# An antibody Fv against a Pseudomonas DUF971 protein

A loop tyrosine is the landmark of this site on a DUF971 domain-containing protein from Pseudomonas. Its loop links a helix bearing phenylalanine, valine and glycine to a strand bearing glutamine and arginine.

Target: MLASTSCTPLKVLTPRLADRLRVFNQCARTLQQMGVRLLRIEPMENSLTIEPAAGFKIVGTQPVTGYQRHPSAGSTRYVVQFQGVTLEWREPISATRPEDWAHSTVH

Starting Fv: VH: QITLKESGPTLVKPTQTLTLTCTVSGFSLEESAVHWIRQPPGKALEWLGVIWGNGKTAYNAAFMSRLTITKDNSKNQVVLTMNNMDPVDTATYYCARANPRLPALDYWGQGTLVTVSS VL: DIQMTQSPSSLSASVGDRVTITCKASQDIISLLAWYQQKPGKAPKLLIYDASKLETGVPDRFSGSGYGTDFTFTISSLQPEDIATYFCQQSFNRPWTFGQGTKLEIK

Backbone model:
């Protein structure tokens, strides 16, 4: 009878986990090369938190999927999938924003 | 003023390749995505594809074997190429800008009717 | 693909009437729904984005509501210039898809 081993998933770096972390690290590196500041890095959640301005620029300039907008009291949370990784950012509701960034006027 | 304008042939024979040019003004193609949409006479709008500011593209799977979207940022032009045209492809073709904050197609070209007929 | 089903497909109403059009998504699109007006022979015009937000320059007789799968578009007091086809569009996932449209006529 084969002995049952109490091997927790966290003790073993599987090829699938290693590959997912490789994708995660590559996405983080790509963002940093683009000058994007990473505010929170959560590899186990497959998630990166970035600044709002960077998030909207990525949506306009880069392929993304799964765009989500979650309003709440005091802020709006935005989520996209980028290069297999979840990007999120949060923008305070009290902030005034131009309706069309291409026509924004500088003071 | 933000504007988009489609130009190209209005009559195409079956099997020929359609090439349409969208000329834009008032915004940067490097910072905004441009979409192509068509509307067959009396029918719903159909999304064809998108080109993002970085030049990457995505296409509707129904058309992706015959569809190419390219651009020239310095000429303010986005180009739609659709191979092997068929009478069912008769439609008004539009280009439109996506606003990443909305997100929605906030500016559309006037459209150009393309008839595919022998 | 996410299917967008509009109801009714056509509608006749008198000037001053309240007009309501519905749009149903085949899956949850949160609030990522836009409403467009297309007058005969013209390009579509964005009226409402994010389910309920009025685009700049659009008269306030137009409104929208909804979240998830069920959305409503309303003209509070119909005007003669509102003769058009109205359609919804989801931007939640590619391909972006449109409702089949509601043709509005004045009687």
């Amino acid at each position: 009878m084969l002995a049952s081993t109490s091997c927790t998933p966290l003790k073993v770096l599987t090829p699938r986990l290693a590959d997912r972390l490789r994708v995660f690290n590559q996405c983080a590196r790509t963002l940093q090369q683009m000058g994007v500041r990473l505010l929170r890095i959560e590899p186990m959640e497959n998630s990166l938190t970035i600044e709002p301005a960077a998030g909207f620029k990525i949506v306009g300039t880069q392929p993304v999927t799964g765009y989500q907008r979650h309003p709440s009291a005091g802020s709006t949370r935005y989520v996209v999938q980028f290069q297999g990784v979840t990007l999120e950012w949060r923008e305070p509701i009290s902030a005034t924003r131009p309706e069309d960034w291409a026509h924004s006027t500088v003071h | 003023q933000i504007t988009l304008k489609e130009s190209g042939p209005t009559l195409v024979k079956p099997t020929q390749t359609l090439t349409l040019t969208c000329t834009v003004s008032g915004f940067s193609l490097e910072e905004s995505a441009v979409h192509w949409i068509r509307q067959p006479p009396g029918k719903a709008l159909e999304w064809l594809g998108v080109i993002w500011g970085n030049g990457k593209t995505a296409y509707n799977a129904a058309f992706m074997s015959r569809l190419t979207i390219t651009k020239d940022n310095s000429k303010n032009q986005v180009v739609l190429t659709m191979n092997n045209m068929d009478p069912v492809d008769t439609a008004t073709y539009y280009c439109a800008r996506a606003n990443p904050r909305l997100p929605a197609l906030d500016y559309w070209g006037q459209g150009t009717l393309v008839t595919v007929s022998s | 693909d996410i299917q967008m089903t509009q109801s009714p497909s056509s509608l006749s109403a008198s000037v001053g009437d309240r007009v309501t059009i519905t749009c149903k998504a085949s899956q949850d699109i949160i609030s990522l729904l836009a409403w467009y007006q297309q007058k005969p022979g013209k390009a579509p015009k964005l009226l409402i984005y994010d389910a309920s937000k009025l685009e700049t320059g659009v008269p306030d007789r137009f409104s929208g509501s909804g979240y998830g799968t069920d959305f409503t578009f309303t003209i509070s007091s119909l005007q003669p210039e509102d003769i058009a086809t109205y359609f919804c569009q989801q931007s939640f996932n590619r391909p972006w898809t449109f409702g089949q449209g509601t043709k509005l006529e004045i009687k």

Binder residues are marked VH or VL and numbered sequentially along each chain; unmarked residues are the target's. All structures are predicted, and every outcome comes from comparing computed interfaces, with nothing measured. Each round mutates the parent, the best design so far.

## Round 1: VH G26H + VL D50Y

VH G26 has no stable target contact, while VL D50 in CDR-L2 forms a salt bridge with R69. The variant ranks worse and cannot be placed reliably. Losing the charge pair may matter in this parent, but so may losing the glycine's backbone freedom.

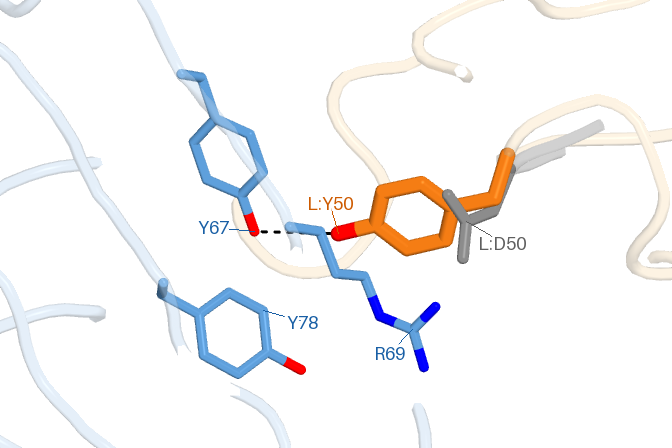
VL D50Y near Y67, R69 and Y78, with the old side chain gray, the new one orange and target residues blue. Here and below, any dashes link polar atoms that lie close in one sampled model; the text goes by what most predictions agree on, which may be fewer bonds.

## Round 2: VH G26T + VH E31S + VH W52S

In CDR-H1, VH G26 is off the interface and VH E31 grazes G60 and T61. VH W52 in CDR-H2 lies across T61, Q62 and P63, hydrogen bonding to the Q62 backbone. The predicted effect is strongly negative, and the binding mode is unresolved. The tryptophan is the likeliest loss, since serine cannot cover that surface.

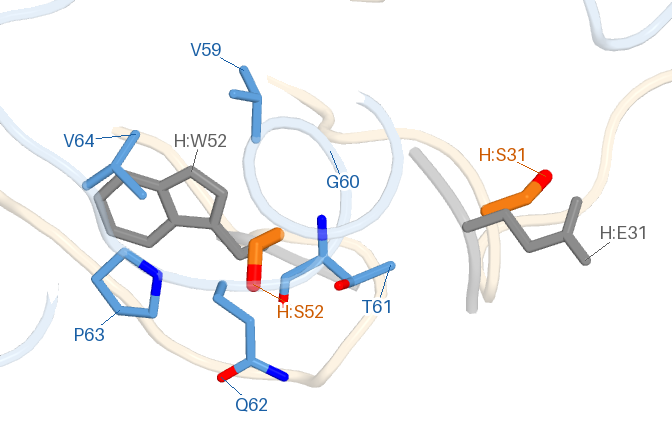
VH W52S + VH E31S, overlaid on the parent's pose beside V59 through V64.

## Round 3: VH G53K + VH R97E + VL D50S

VH G53 makes a backbone hydrogen bond with G60, VH R97 brushes A102, and VL D50 pairs with R69. This set is expected to reduce affinity sharply. No dependable complex emerges. Lysine may crowd the close backbone approach, though either charge change could contribute.

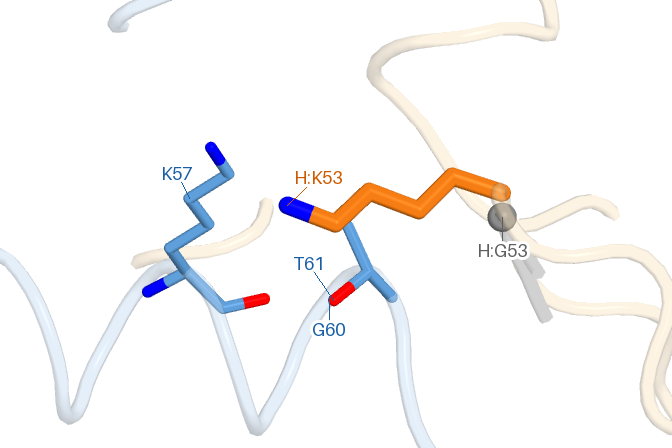
VH G53K, overlaid on the parent's pose near K57, G60 and T61.

## Round 4: VH K56N + VL F92Y

VH K56 rests against P63, and VL F92 in CDR-L3 skims G66 and Y67. The predicted effect is negative, so the starting design remains the parent. The placement is too uncertain to explain this, although asparagine offers the proline less aliphatic surface than lysine does.

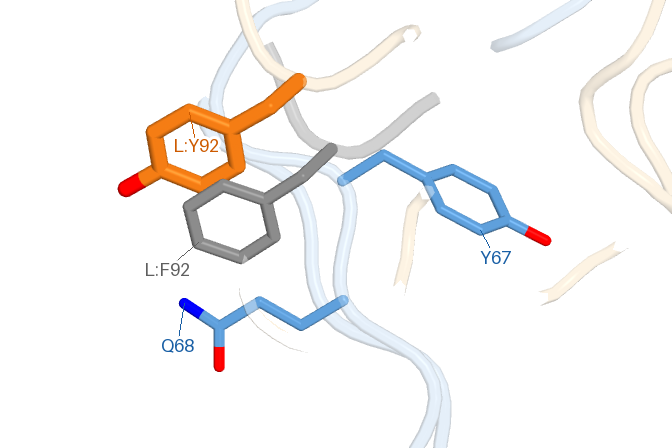
VL F92Y beside Y67 and Q68.

## Round 5: VH P103F

VH P103 in CDR-H3 sits against Y67. With phenylalanine there, the design ranks far better and becomes the parent. The ring reaches both V59 and Y67, and the pose shifts: the VH R101 backbone gains a hydrogen bond to R69, while that of VH P100 loses one to Y67. Bridging the helix valine and loop tyrosine probably buries more hydrophobic surface.

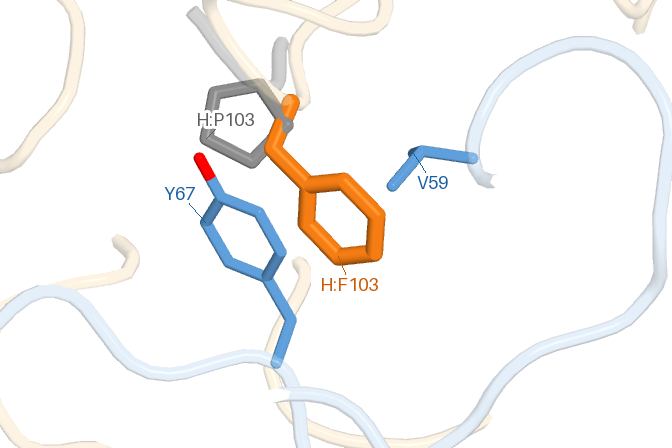
VH P103F with V59 and Y67.

## Round 6: VH F103M + VL D50R

VH F103 spans V59 and Y67, and VL D50 holds its salt bridge to R69. A large loss of affinity is predicted, with no trustworthy pose. Flexible methionine may fit less snugly than the ring, and the new arginine could repel R69; the effects cannot be separated.

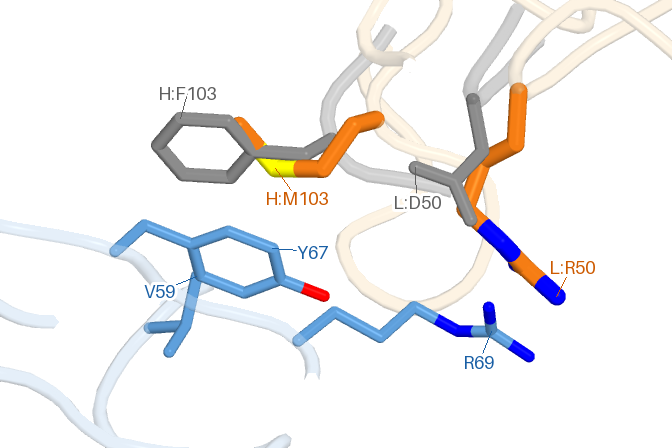
VH F103M + VL D50R with V59, Y67 and R69.

## Round 7: VL L32Y

VL L32 in CDR-L1 leans on Y67. This single mutation ranks far worse. Yet the new tyrosine lies against Y67 and Q68 and hydrogen bonds to their backbones, so the contacts do not explain the result. Perhaps the larger ring is costly to accommodate.

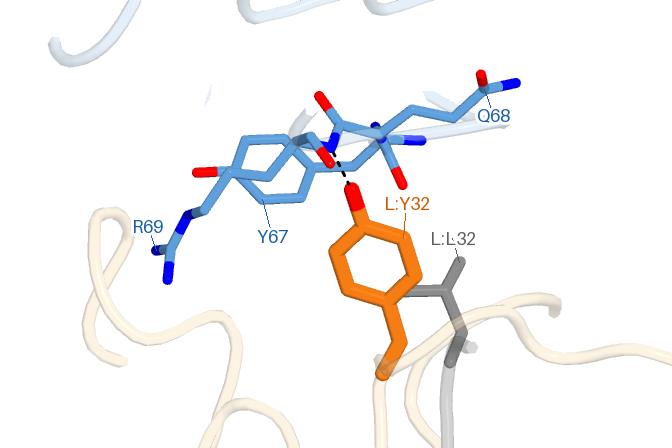
VL L32Y beside Y67, Q68 and R69.

## Round 8: VH E31S + VH R101F + VL I30T

VH R101 in CDR-H3 contacts F56, forms a salt bridge with E91 and bonds to R69 through its backbone. VH E31 grazes G60 and T61, and VL I30 meets Q68. The combination is expected to reduce affinity. The Fv docks differently, with VH F101 against Q33 and M34, VL T30 just reaching target R97, and VH S31 lacking a steady partner. Plausibly, the lost salt bridge helps orient the parent.

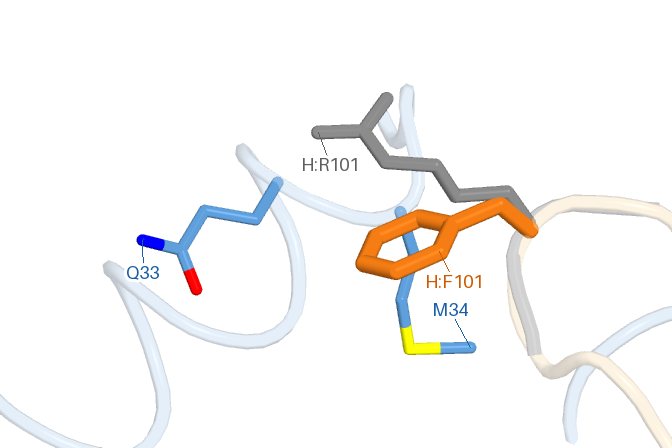
VH R101F near Q33 and M34, with the parent overlaid on the new pose.

## Round 9: VH S32T + VH N54S

VH S32 lightly touches G60. VH N54 sits against T61, shares a backbone hydrogen bond with it, and also bonds to Q62. The predicted effect is positive, and both mutations carry forward.

VH T32 still only brushes G60. VH S54 keeps the backbone pairing and adds a bond to the T61 backbone, while VH K56 now bonds to Q62 and VL E55 to target H103. A short hydroxyl side chain may suit this close approach, though neither mutation is tested alone.

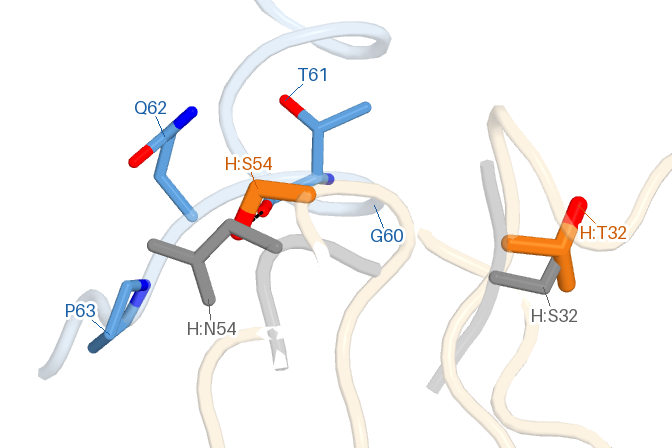
VH N54S + VH S32T beside G60 through P63.

## Round 10: VH A98L + VL D50Y + VL K53S

VH A98 in CDR-H3 makes no lasting contact. VL D50 pairs with R69, which VL K53 only grazes. The variant ranks better and takes over as parent.

VL Y50 extends along Y67, Q68 and R69 and bonds to the R69 backbone. VH L98 just reaches V59, and VL S53 skims R69. As the pose shifts, VH R101 loses its R69 bond and a contact with target D100, and VL E55 releases H103. Broad aromatic packing may compensate for the salt bridge. Since VL D50Y also appears in the worse-ranked round 1, either its context matters or its companion mutations decide the outcomes.

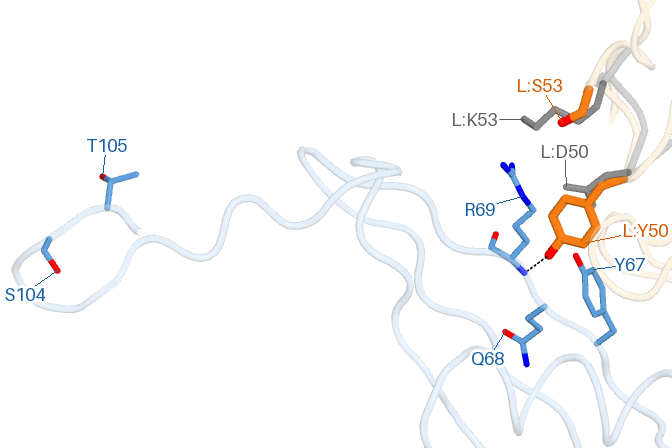
VL D50Y + VL K53S with Y67, Q68, R69, S104 and T105.

## Round 11: VH A33S

VH A33 in CDR-H1 pairs with G60, backbone to backbone. Predicted affinity is essentially unchanged, and the parent stays. Serine keeps the same bond, presumably because either small side chain allows the approach.

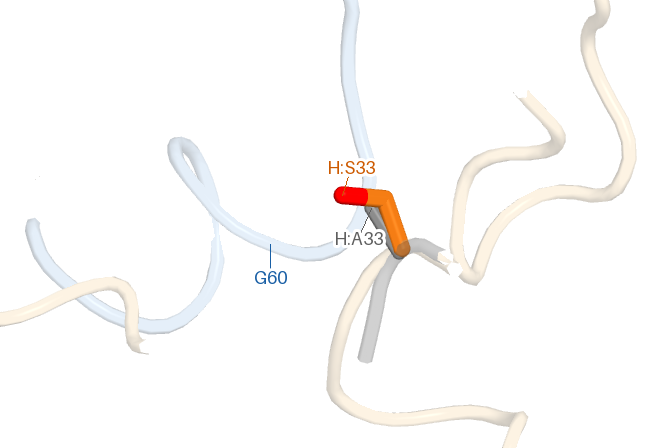
VH A33S beside G60, with the parent overlaid on the new pose.

## Round 12: VH A33F + VH W52M + VH L98Q

VH A33 bonds to G60, VH W52 covers T61 through P63, and VH L98 brushes V59. Together the mutations rank far worse, leaving the binding geometry uncertain. Phenylalanine may obstruct the backbone pairing, and methionine lacks the indole's flat face and hydrogen bond donor.

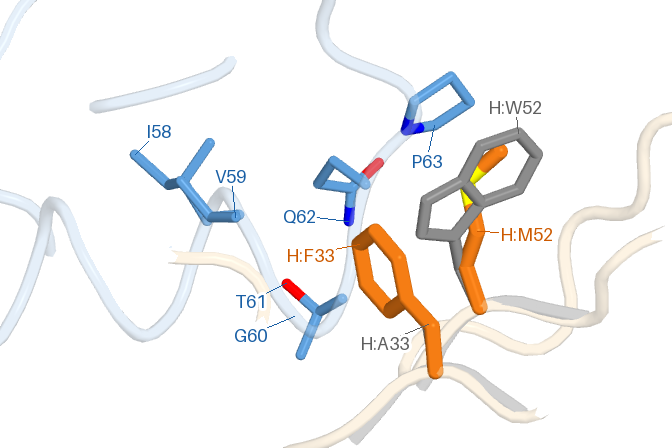
VH W52M + VH A33F, overlaid on the parent's pose beside I58 through P63.

## Round 13: VH W52G + VH P100F + VL Y50D

VH W52 lines T61 through P63, VH P100 nestles against F56 and V59, and VL Y50 follows Y67 through R69. Affinity is expected to fall steeply, and no convincing complex forms. Removing both aromatic surfaces is a likely cause, and replacing the proline could also disturb CDR-H3.

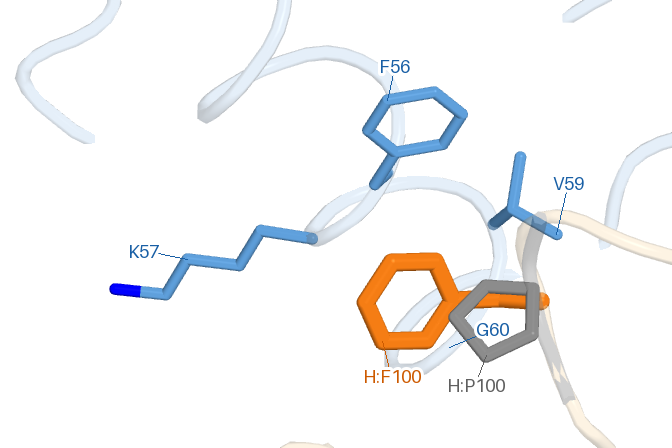
VH P100F, overlaid on the parent's pose near F56, K57, V59 and G60.

## Round 14: VL R94H

VL R94 in CDR-L3 makes only glancing contact with V64 and T65. The mutation ranks about level with the parent and is not kept. Histidine finds no steady partner, while VH E31 gains a salt bridge with K57. The position seems peripheral, though that bridge could mask a small loss.

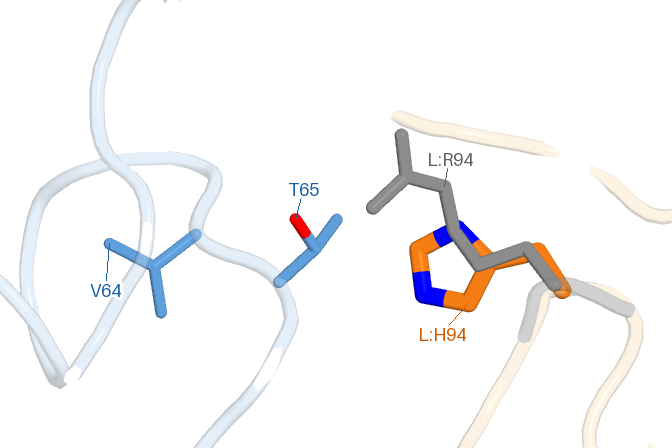
VL R94H near V64 and T65.

## Round 15: VH L98I + VH R101I + VH F103L

Within CDR-H3, VH L98 skims V59, VH R101 engages F56, Y67 and E91, and VH F103 bridges V59 and Y67. The predicted effect is strongly negative, and the Fv has no well-defined placement. Aliphatic side chains supply neither the charge nor the ring, which probably explains the drop.

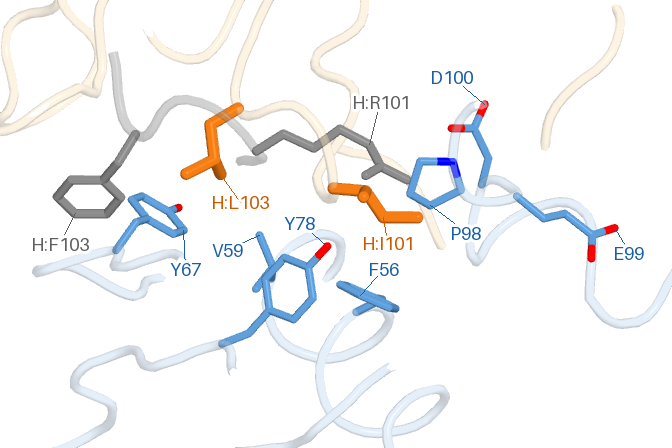
VH R101I + VH F103L with nearby target residues including F56, V59, Y67 and Y78.

## What the predictions favor

The best design is the round 10 variant, which ranks far better than the start and has a confidently predicted interface. It carries VH S32T + VH N54S + VH A98L + VH P103F + VL D50Y + VL K53S.

Final Fv: VH: QITLKESGPTLVKPTQTLTLTCTVSGFSLEETAVHWIRQPPGKALEWLGVIWGSGKTAYNAAFMSRLTITKDNSKNQVVLTMNNMDPVDTATYYCARLNPRLFALDYWGQGTLVTVSS VL: DIQMTQSPSSLSASVGDRVTITCKASQDIISLLAWYQQKPGKAPKLLIYYASSLETGVPDRFSGSGYGTDFTFTISSLQPEDIATYFCQQSFNRPWTFGQGTKLEIK

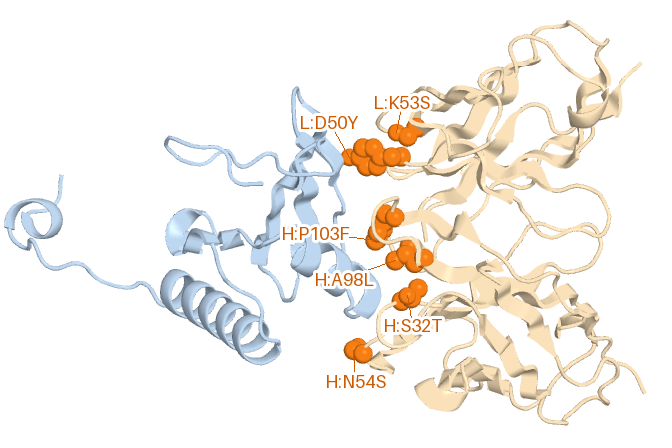
The final complex, with the target pale blue, the binder pale orange and side chains that differ from the start as orange spheres.

Around Y67, the predictions favor fitted hydrophobic packing. Phenylalanine at VH 103, reaching across to V59, is the only gain traced to a single mutation. Leucine suits VL 32, and tyrosine at VL 50 fits along Y67 through R69 in the final background.

From G60 to P63, they favor small residues at VH 33, 53 and 54 that let the backbones pair, with tryptophan at VH 52 and lysine at VH 56 covering the loop. Near F56, they favor keeping VH P100 and VH R101, whose charge meets E91. Most of these preferences rest on combined mutations and are therefore less certain.

Serine at VH 33 and histidine at VL 94 appear tolerated. The predictions argue against tyrosine at VL 32 and, more tentatively, against bulk beside G60, positive charge facing R69, and removing the rings at VH 52 and VH 103.